# Fitting a minibinder around a tyrosine on anthranilate synthase

A helix-borne tyrosine sits at the middle of this site on aminodeoxychorismate/anthranilate synthase component 2 from Pseudomonadota, flanked by two arginines and several hydrophobic side chains. Facing it was a 63-residue minibinder with two helices joined by a loop. All structures here were computed, and every statement about binding comes from a prediction rather than a measurement.

Target: MILLIDNYDSFVYNLARYVVELGFEMLVKRCDEISIEEIKALPISHLILSPGPGEPKSAGISMSCVSCFSGVMPILGVCLGHQAIAEAFGGEVIRAPKPVHGKSDVIFHKESGIFDGIPNPLTVGRYHSLVVSEQLPDCLEVIASNAEGLIMAIQHKQHPVIGVQFHPESILTQEGKKILQNFLSL

Starting binder: QSEEEEYIEYELEYIEEELEEMRENLAYFESDDADKRWPDNILELLRDDIERAEKRKAELEAQ

In silico complex, binder last:
């Protein structure tokens, strides 16, 4: 079963549609309506942290989920969830040089992991005013960037914990469903 | 046009985009489809999000 932690994101339903269409059973819970102990009691195989408004510190249980479940199950963080992953490991979230609301951008990726079989470069949809700082903690590595060097995806060096700054669920993102399928295959 | 008025206009455009997307998803999840295995609470969550966005829209329109 896939658990989606919803940070009150208006577009989370597109992400939920992809997961179910890929053949997975899922549970959606608001970030402030479930506890770590409740998650431990459920047969969860993968954890997804949704986009949402604000910053990682205000994203409910999201950072605690990263701390508690890294090394226990695969974790994907999308936009705000990606930022929550970075901060949970000691990284810094800062203002983007230019905030974007529904704009295409081109990213360059490692062609492996969640990007296995994915075109490079890749066109993605961006909807954010915050980014992860280039000064990453040692346990995290960059797996995608845009032409300006902004971090667009990160992963943990030892555990299947992946963050993406862009939105796989957006119509602006090429191959977003395949990227999600790659994550769900972990 | 003041900075406040530009912010309100921008925010209203964004809320309308969110509402359009959520209403389309509501219609999709309300459709009768025997192959669907959606989370039991998806309609409740979606209706709650639509209500929040409509309330926020009304607050901005009153300013």
């Amino acid at each position: 079963m896939i658990l989606l932690i919803d940070n009150y994101d208006s577009f989370v339903y597109n992400l939920a549609r992809y997961v179910v269409e890929l053949g997975f059973e899922m549970l959606v819970k608001r970030c402030d309506e479930i506890s770590i102990e409740e998650i431990k009691a459920l047969p969860i195989s993968h954890l997804i942290l949704s986009p949402g408004p604000g910053e990682p510190k205000s994203a409910g249980i999201s950072m605690s989920c990263v701390s508690c479940f890294s090394g226990v199950m695969p974790i994907l963080g999308v936009c705000l969830g990606h930022q929550a992953i970075a901060e949970a490991f000691g990284g810094e979230v800062i203002r983007a040089p230019k905030p974007v609301h529904g704009k295409s951008d081109v990213i360059f990726h490692k062609e492996s992991g969640i990007f296995d079989g994915i075109p490079n470069p890749l066109t993605v949809g961006r909807y954010h005013s915050l980014v992860v700082s280039e000064q990453l903690p040692d346990c995290l590595e960059v797996i995608a960037s845009n032409a300006e060097g902004l971090i667009m995806a990160i992963q943990h060096k030892q555990h299947p914990v992946i963050g993406v700054q862009f939105h796989p669920e957006s119509i602006l993102t090429q191959e977003g469903k395949k990227i999600l399928q790659n994550f769900l295959s972990l | 046009q003041s900075e406040e008025e530009e912010y309100i206009e921008y925010e209203l455009e964004y809320i309308e985009e969110e509402l359009e997307e959520m209403r389309e998803n509501l219609a999709y999840f309300e459709s009768d489809d025997a192959d669907k295995r959606w989370p039991d609470n998806i309609l409740e969550l979606l209706r709650d999000d639509i209500e929040r966005a409509e309330k926020r829209k009304a607050e901005l329109e009153a300013q």

The starting design was the first running best, and each new design was made from, and compared with, the running best of the moment. Residues belong to the binder unless marked as the target's.

## A34Y + W38H + L45M

In the loop, A34 had no steady contact, while W38 lay against target R17 and V20. On helix 2, L45 touched target Y13, V28 and R30.

The trio was predicted to stabilize the complex and became the running best. Y34 covered target V20, H38 moved to target E25, and M45 kept the leucine's contacts while reaching target D6. The added reach of tyrosine and methionine may have helped, though their contributions could not be separated.

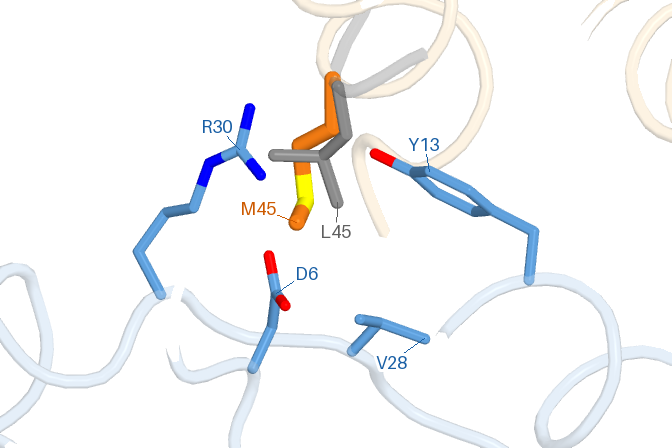
L45M beside target D6, Y13, V28 and R30, with the old side chain gray, the new one orange and target residues blue. These views use one predicted model apiece and draw its polar contacts as dashes; the text counts only contacts that most of the models share.

## Y28L + I42V

Y28, on helix 1, rested on target R17 and V20. I42, on helix 2, met target Y13 and V28.

This pair was expected to hurt badly and was dropped. L28 lost target V20, while V42 kept both partners with one carbon fewer. Both smaller side chains probably filled the interface less well.

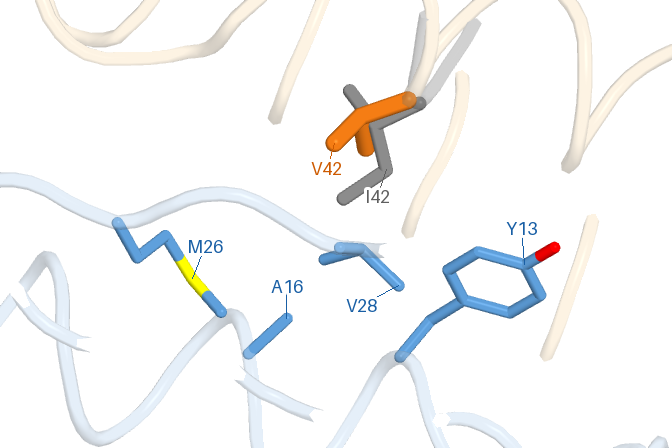
I42V with target Y13, A16, M26 and V28.

## F29H + R52H

F29 of helix 1 lay over target A16 and R17, and R52 of helix 2 sat near the like-charged target R30.

The prediction was severely damaging, and the design was discarded. No reliable binding arrangement emerged, so its contacts could not be read. A polar histidine may be a poor replacement for phenylalanine on that greasy patch.

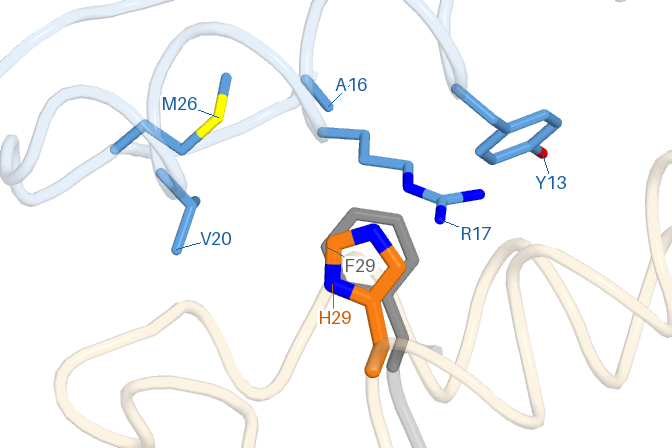
F29H among target Y13, A16, R17, V20 and M26.

## E21I + E24D + D49V

On helix 1, E21 touched target F11 and hydrogen-bonded to target N14, while E24 grazed target R17. On helix 2, D49 hydrogen-bonded to target Y13 and formed a salt bridge with target R30, despite lying near the acidic target D6.

These substitutions were predicted to destabilize the complex greatly and were not kept. D24 gained a salt bridge to target R17, but I21 and V49 could make none of their predecessors' polar bonds, which likely cost more.

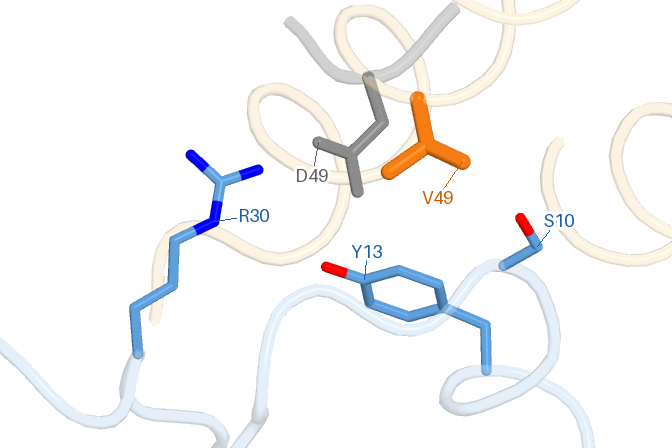
D49V near target S10, Y13 and R30.

## Y10Q + N41D

Y10, early in helix 1, hydrogen-bonded to target H101. The loop's N41 only brushed target V28.

The pair was predicted to be tolerated, without gain, so the running best stood. Q10 lost its contact and D41 merely skimmed target V28 and K29, suggesting that both positions were peripheral.

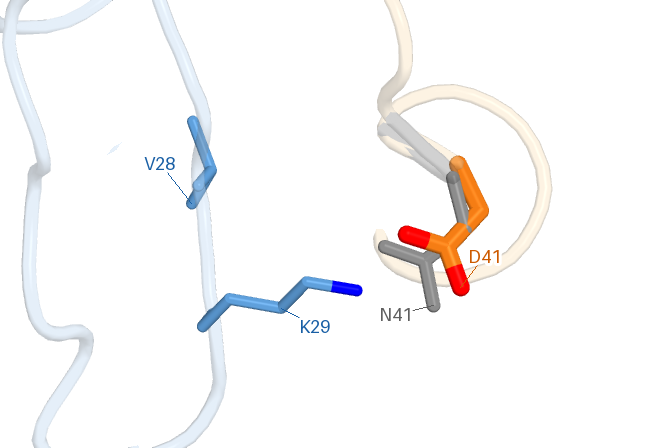
N41D next to target V28 and K29.

## P39G + L46I

P39, in the loop, scarcely reached target L27. L46, on helix 2, leaned on target Y13 and hydrogen-bonded to it through the backbone.

Predicted binding hardly changed, and neither substitution was adopted. G39 made no lasting contact, and I46 lost the hydrogen bond but still covered the tyrosine, which may have been enough.

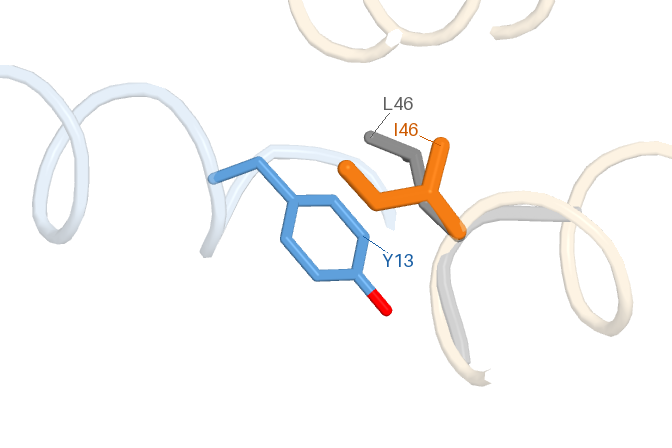
L46I against target Y13.

## D49S + R52Y

D49 linked target Y13 and R30, with R52 close to that same arginine.

A large predicted destabilization ruled this design out. S49 kept the hydrogen bond to target Y13 but lost the salt bridge, and Y52 found no stable partner. Removing the repulsion at 52 apparently could not make up for the missing carboxylate.

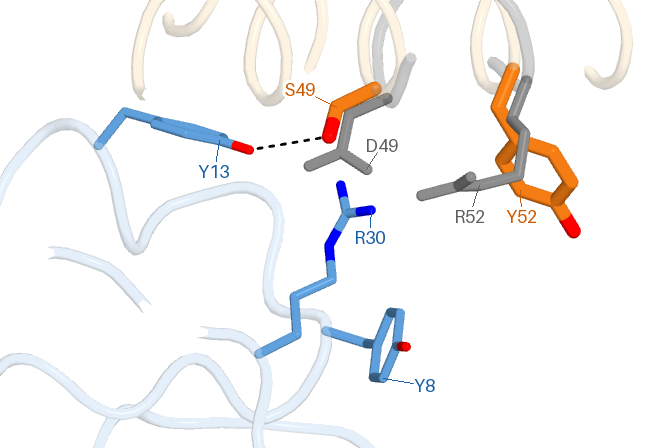
D49S + R52Y with target Y8, Y13 and R30.

## E21S + I42L

E21 contacted target F11 and N14, while I42 sat against target Y13 and V28.

Together they were predicted to be advantageous, giving a new running best. S21 and L42 kept the same partners, so the contacts did not explain the gain. Leucine's shape may have fitted better, and both new residues could have played a part.

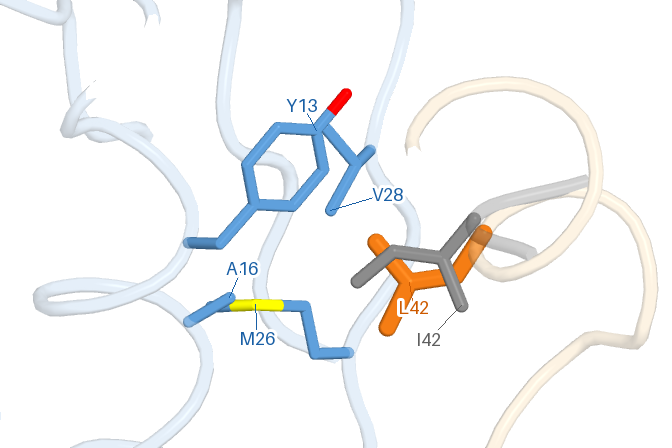
I42L with target Y13, A16, M26 and V28.

## Y14M + R37P + L42A

Y14, on helix 1, lay against target F11, and L42 spanned target Y13 and V28. The loop's R37 had no regular partner.

The combination was expected to hurt greatly and was abandoned. M14 left target F11, A42 no longer reached target V28, and P37 remained out of contact. Lost hydrophobic burial was the likely cause, although proline could also have altered the loop.

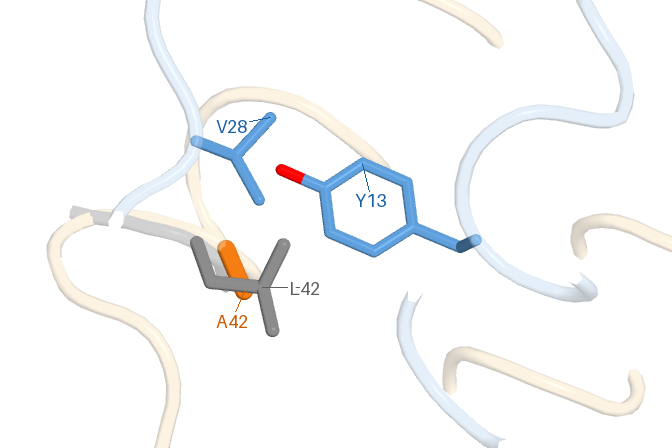
L42A facing target Y13 and V28.

## E18Q + E24D + Y28E

On helix 1, E18 hydrogen-bonded to target S10 and touched target F11. E24 grazed target R17, and Y28 covered target R17 and V20.

This set was predicted to be highly damaging and went no further. Q18 lost the hydrogen bond, and D24 stayed marginal. E28 gave up target V20 and brought negative charge near target E21. As with leucine earlier, losing the ring at 28 may have mattered.

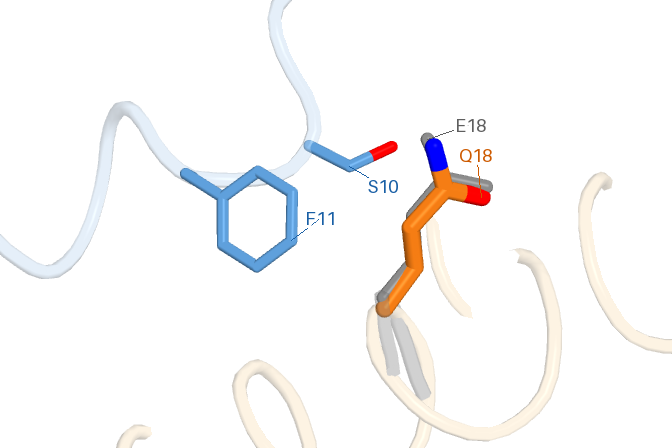
E18Q beside target S10 and F11.

## H38E + M45I

H38 had no steady contact in the running best. M45 touched target D6, V28 and R30, with backbone hydrogen bonds to target Y13 and R30.

The pair was predicted to destabilize the complex and was set aside. E38 gained a salt bridge to target R17, but I45 lost both backbone bonds, and several helix 1 contacts disappeared. A side chain branched so near the backbone may have seated helix 2 differently.

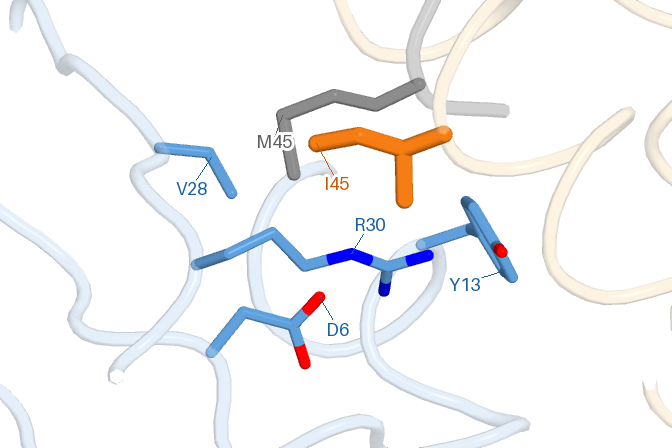
M45I with target D6, Y13, V28 and R30.

## E24D + L42I + D49M

E24 just reached target R17, L42 met target Y13 and V28, and D49 bonded to target Y13 and R30.

These changes were expected to hurt, and the running best stayed. D24 formed a salt bridge with target R17, but I42 lost target V28. M49 lay on target S10 and Y13, probably a poor trade for aspartate's polar bonds.

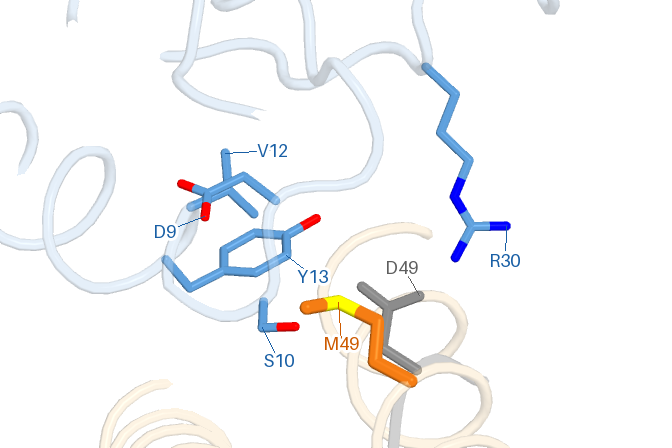
D49M among target D9, S10, V12, Y13 and R30.

## Y10E + D49G

Y10 rested on target H101, while D49 held target Y13 and R30.

Predicted to be damaging, the design was rejected. Neither new residue kept a steady contact, and the backbone bonds from M45 and L46 to target Y13 vanished. Since Y10 had seemed dispensable earlier, glycine was the likelier cause. D48 picked up a salt bridge to target R30, evidently without compensating.

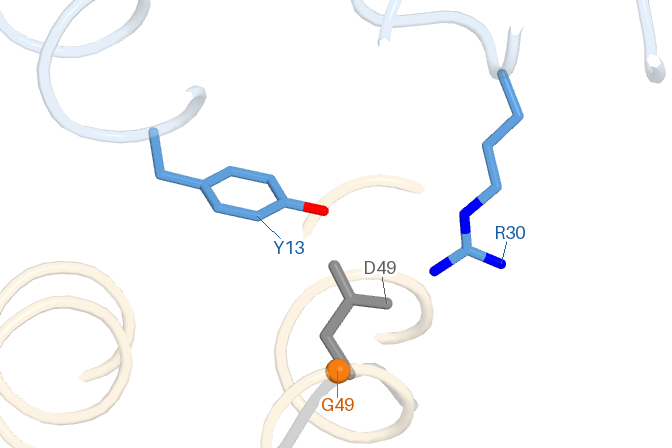
D49G near target Y13 and R30.

## E17Q + D49E

E17, on helix 1, made only glancing contact with target F11. D49 again joined target Y13 and R30.

The complex was predicted to be strongly destabilized, so neither substitution was retained. Q17 stayed marginal. E49 kept the salt bridge but lost target Y13, as did M22 and the backbones of M45 and L46. One extra methylene seemed enough to upset the network around the tyrosine.

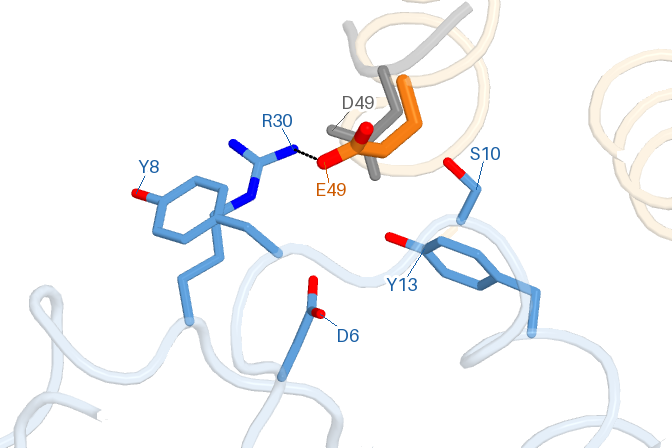
D49E with target D6, Y8, S10, Y13 and R30.

## M22L + L46I

M22, on helix 1, touched target S10 and Y13. L46 met the same tyrosine from helix 2.

This pair was expected to help and became the running best. Both new residues kept their packing partners, although the backbone bonds from 45 and 46 to target Y13 were lost. The contacts offered no clear explanation; less flexible leucine may have settled against the ring more easily than methionine.

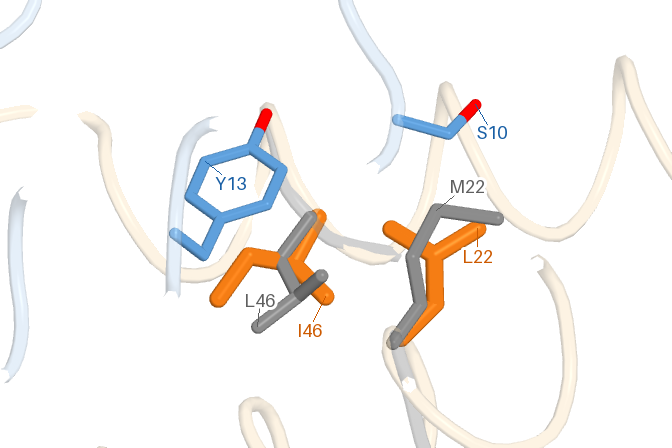
M22L + L46I around target S10 and Y13.

## P39G + D48E

P39 had no persistent contact, and D48, on helix 2, only brushed target R30.

The substitutions were predicted to be tolerated but no better, and were not carried forward. G39 stayed out of contact, E48 formed a salt bridge with target R30, and Y34 reached target M26. With D49 already pairing with that arginine, a second acid perhaps added little.

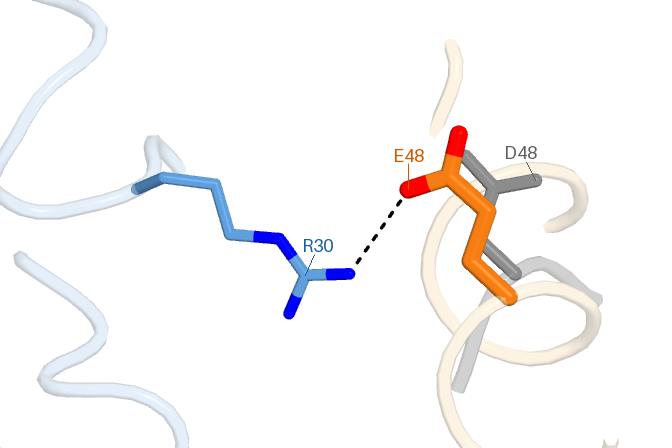
D48E beside target R30.

## What the target wants from a binder

The best design overall carried E21S + M22L + A34Y + W38H + I42L + L45M + L46I. Its interface was modelled with confidence, and it was predicted to bind far better than the start.

Final binder: QSEEEEYIEYELEYIEEELESLRENLAYFESDDYDKRHPDNLLEMIRDDIERAEKRKAELEAQ

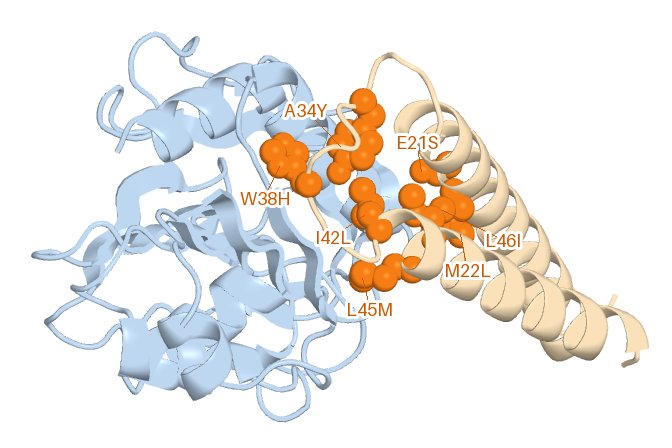
The whole final complex, with the target pale blue, the binder pale orange and side chains that differ from the start as orange spheres.

Because substitutions always came in groups, preferences at single positions remain inferences. The predictions favored enclosing target Y13 with aliphatic side chains, L22, L42 and I46, while M45 stretched across target V28 and R30. Aspartate suited position 49, where it could bond to both target Y13 and R30; every design that replaced it fared worse, even with glutamate.

They also favored aromatic rings at 28, 29 and 34 over the target's A16, R17 and V20 patch, with Y14 on target F11. Polar residues fitted nearby: E18 at target S10, a small serine at 21 and N25 at target N14. Positions 10, 39, 41 and 48 appeared more forgiving.

The changes to avoid, by these predictions, were shrinking 42, putting isoleucine at 45, and removing the rings at 28 or 29. Extra salt bridges at the rim never made up for disturbing the contacts around target Y13.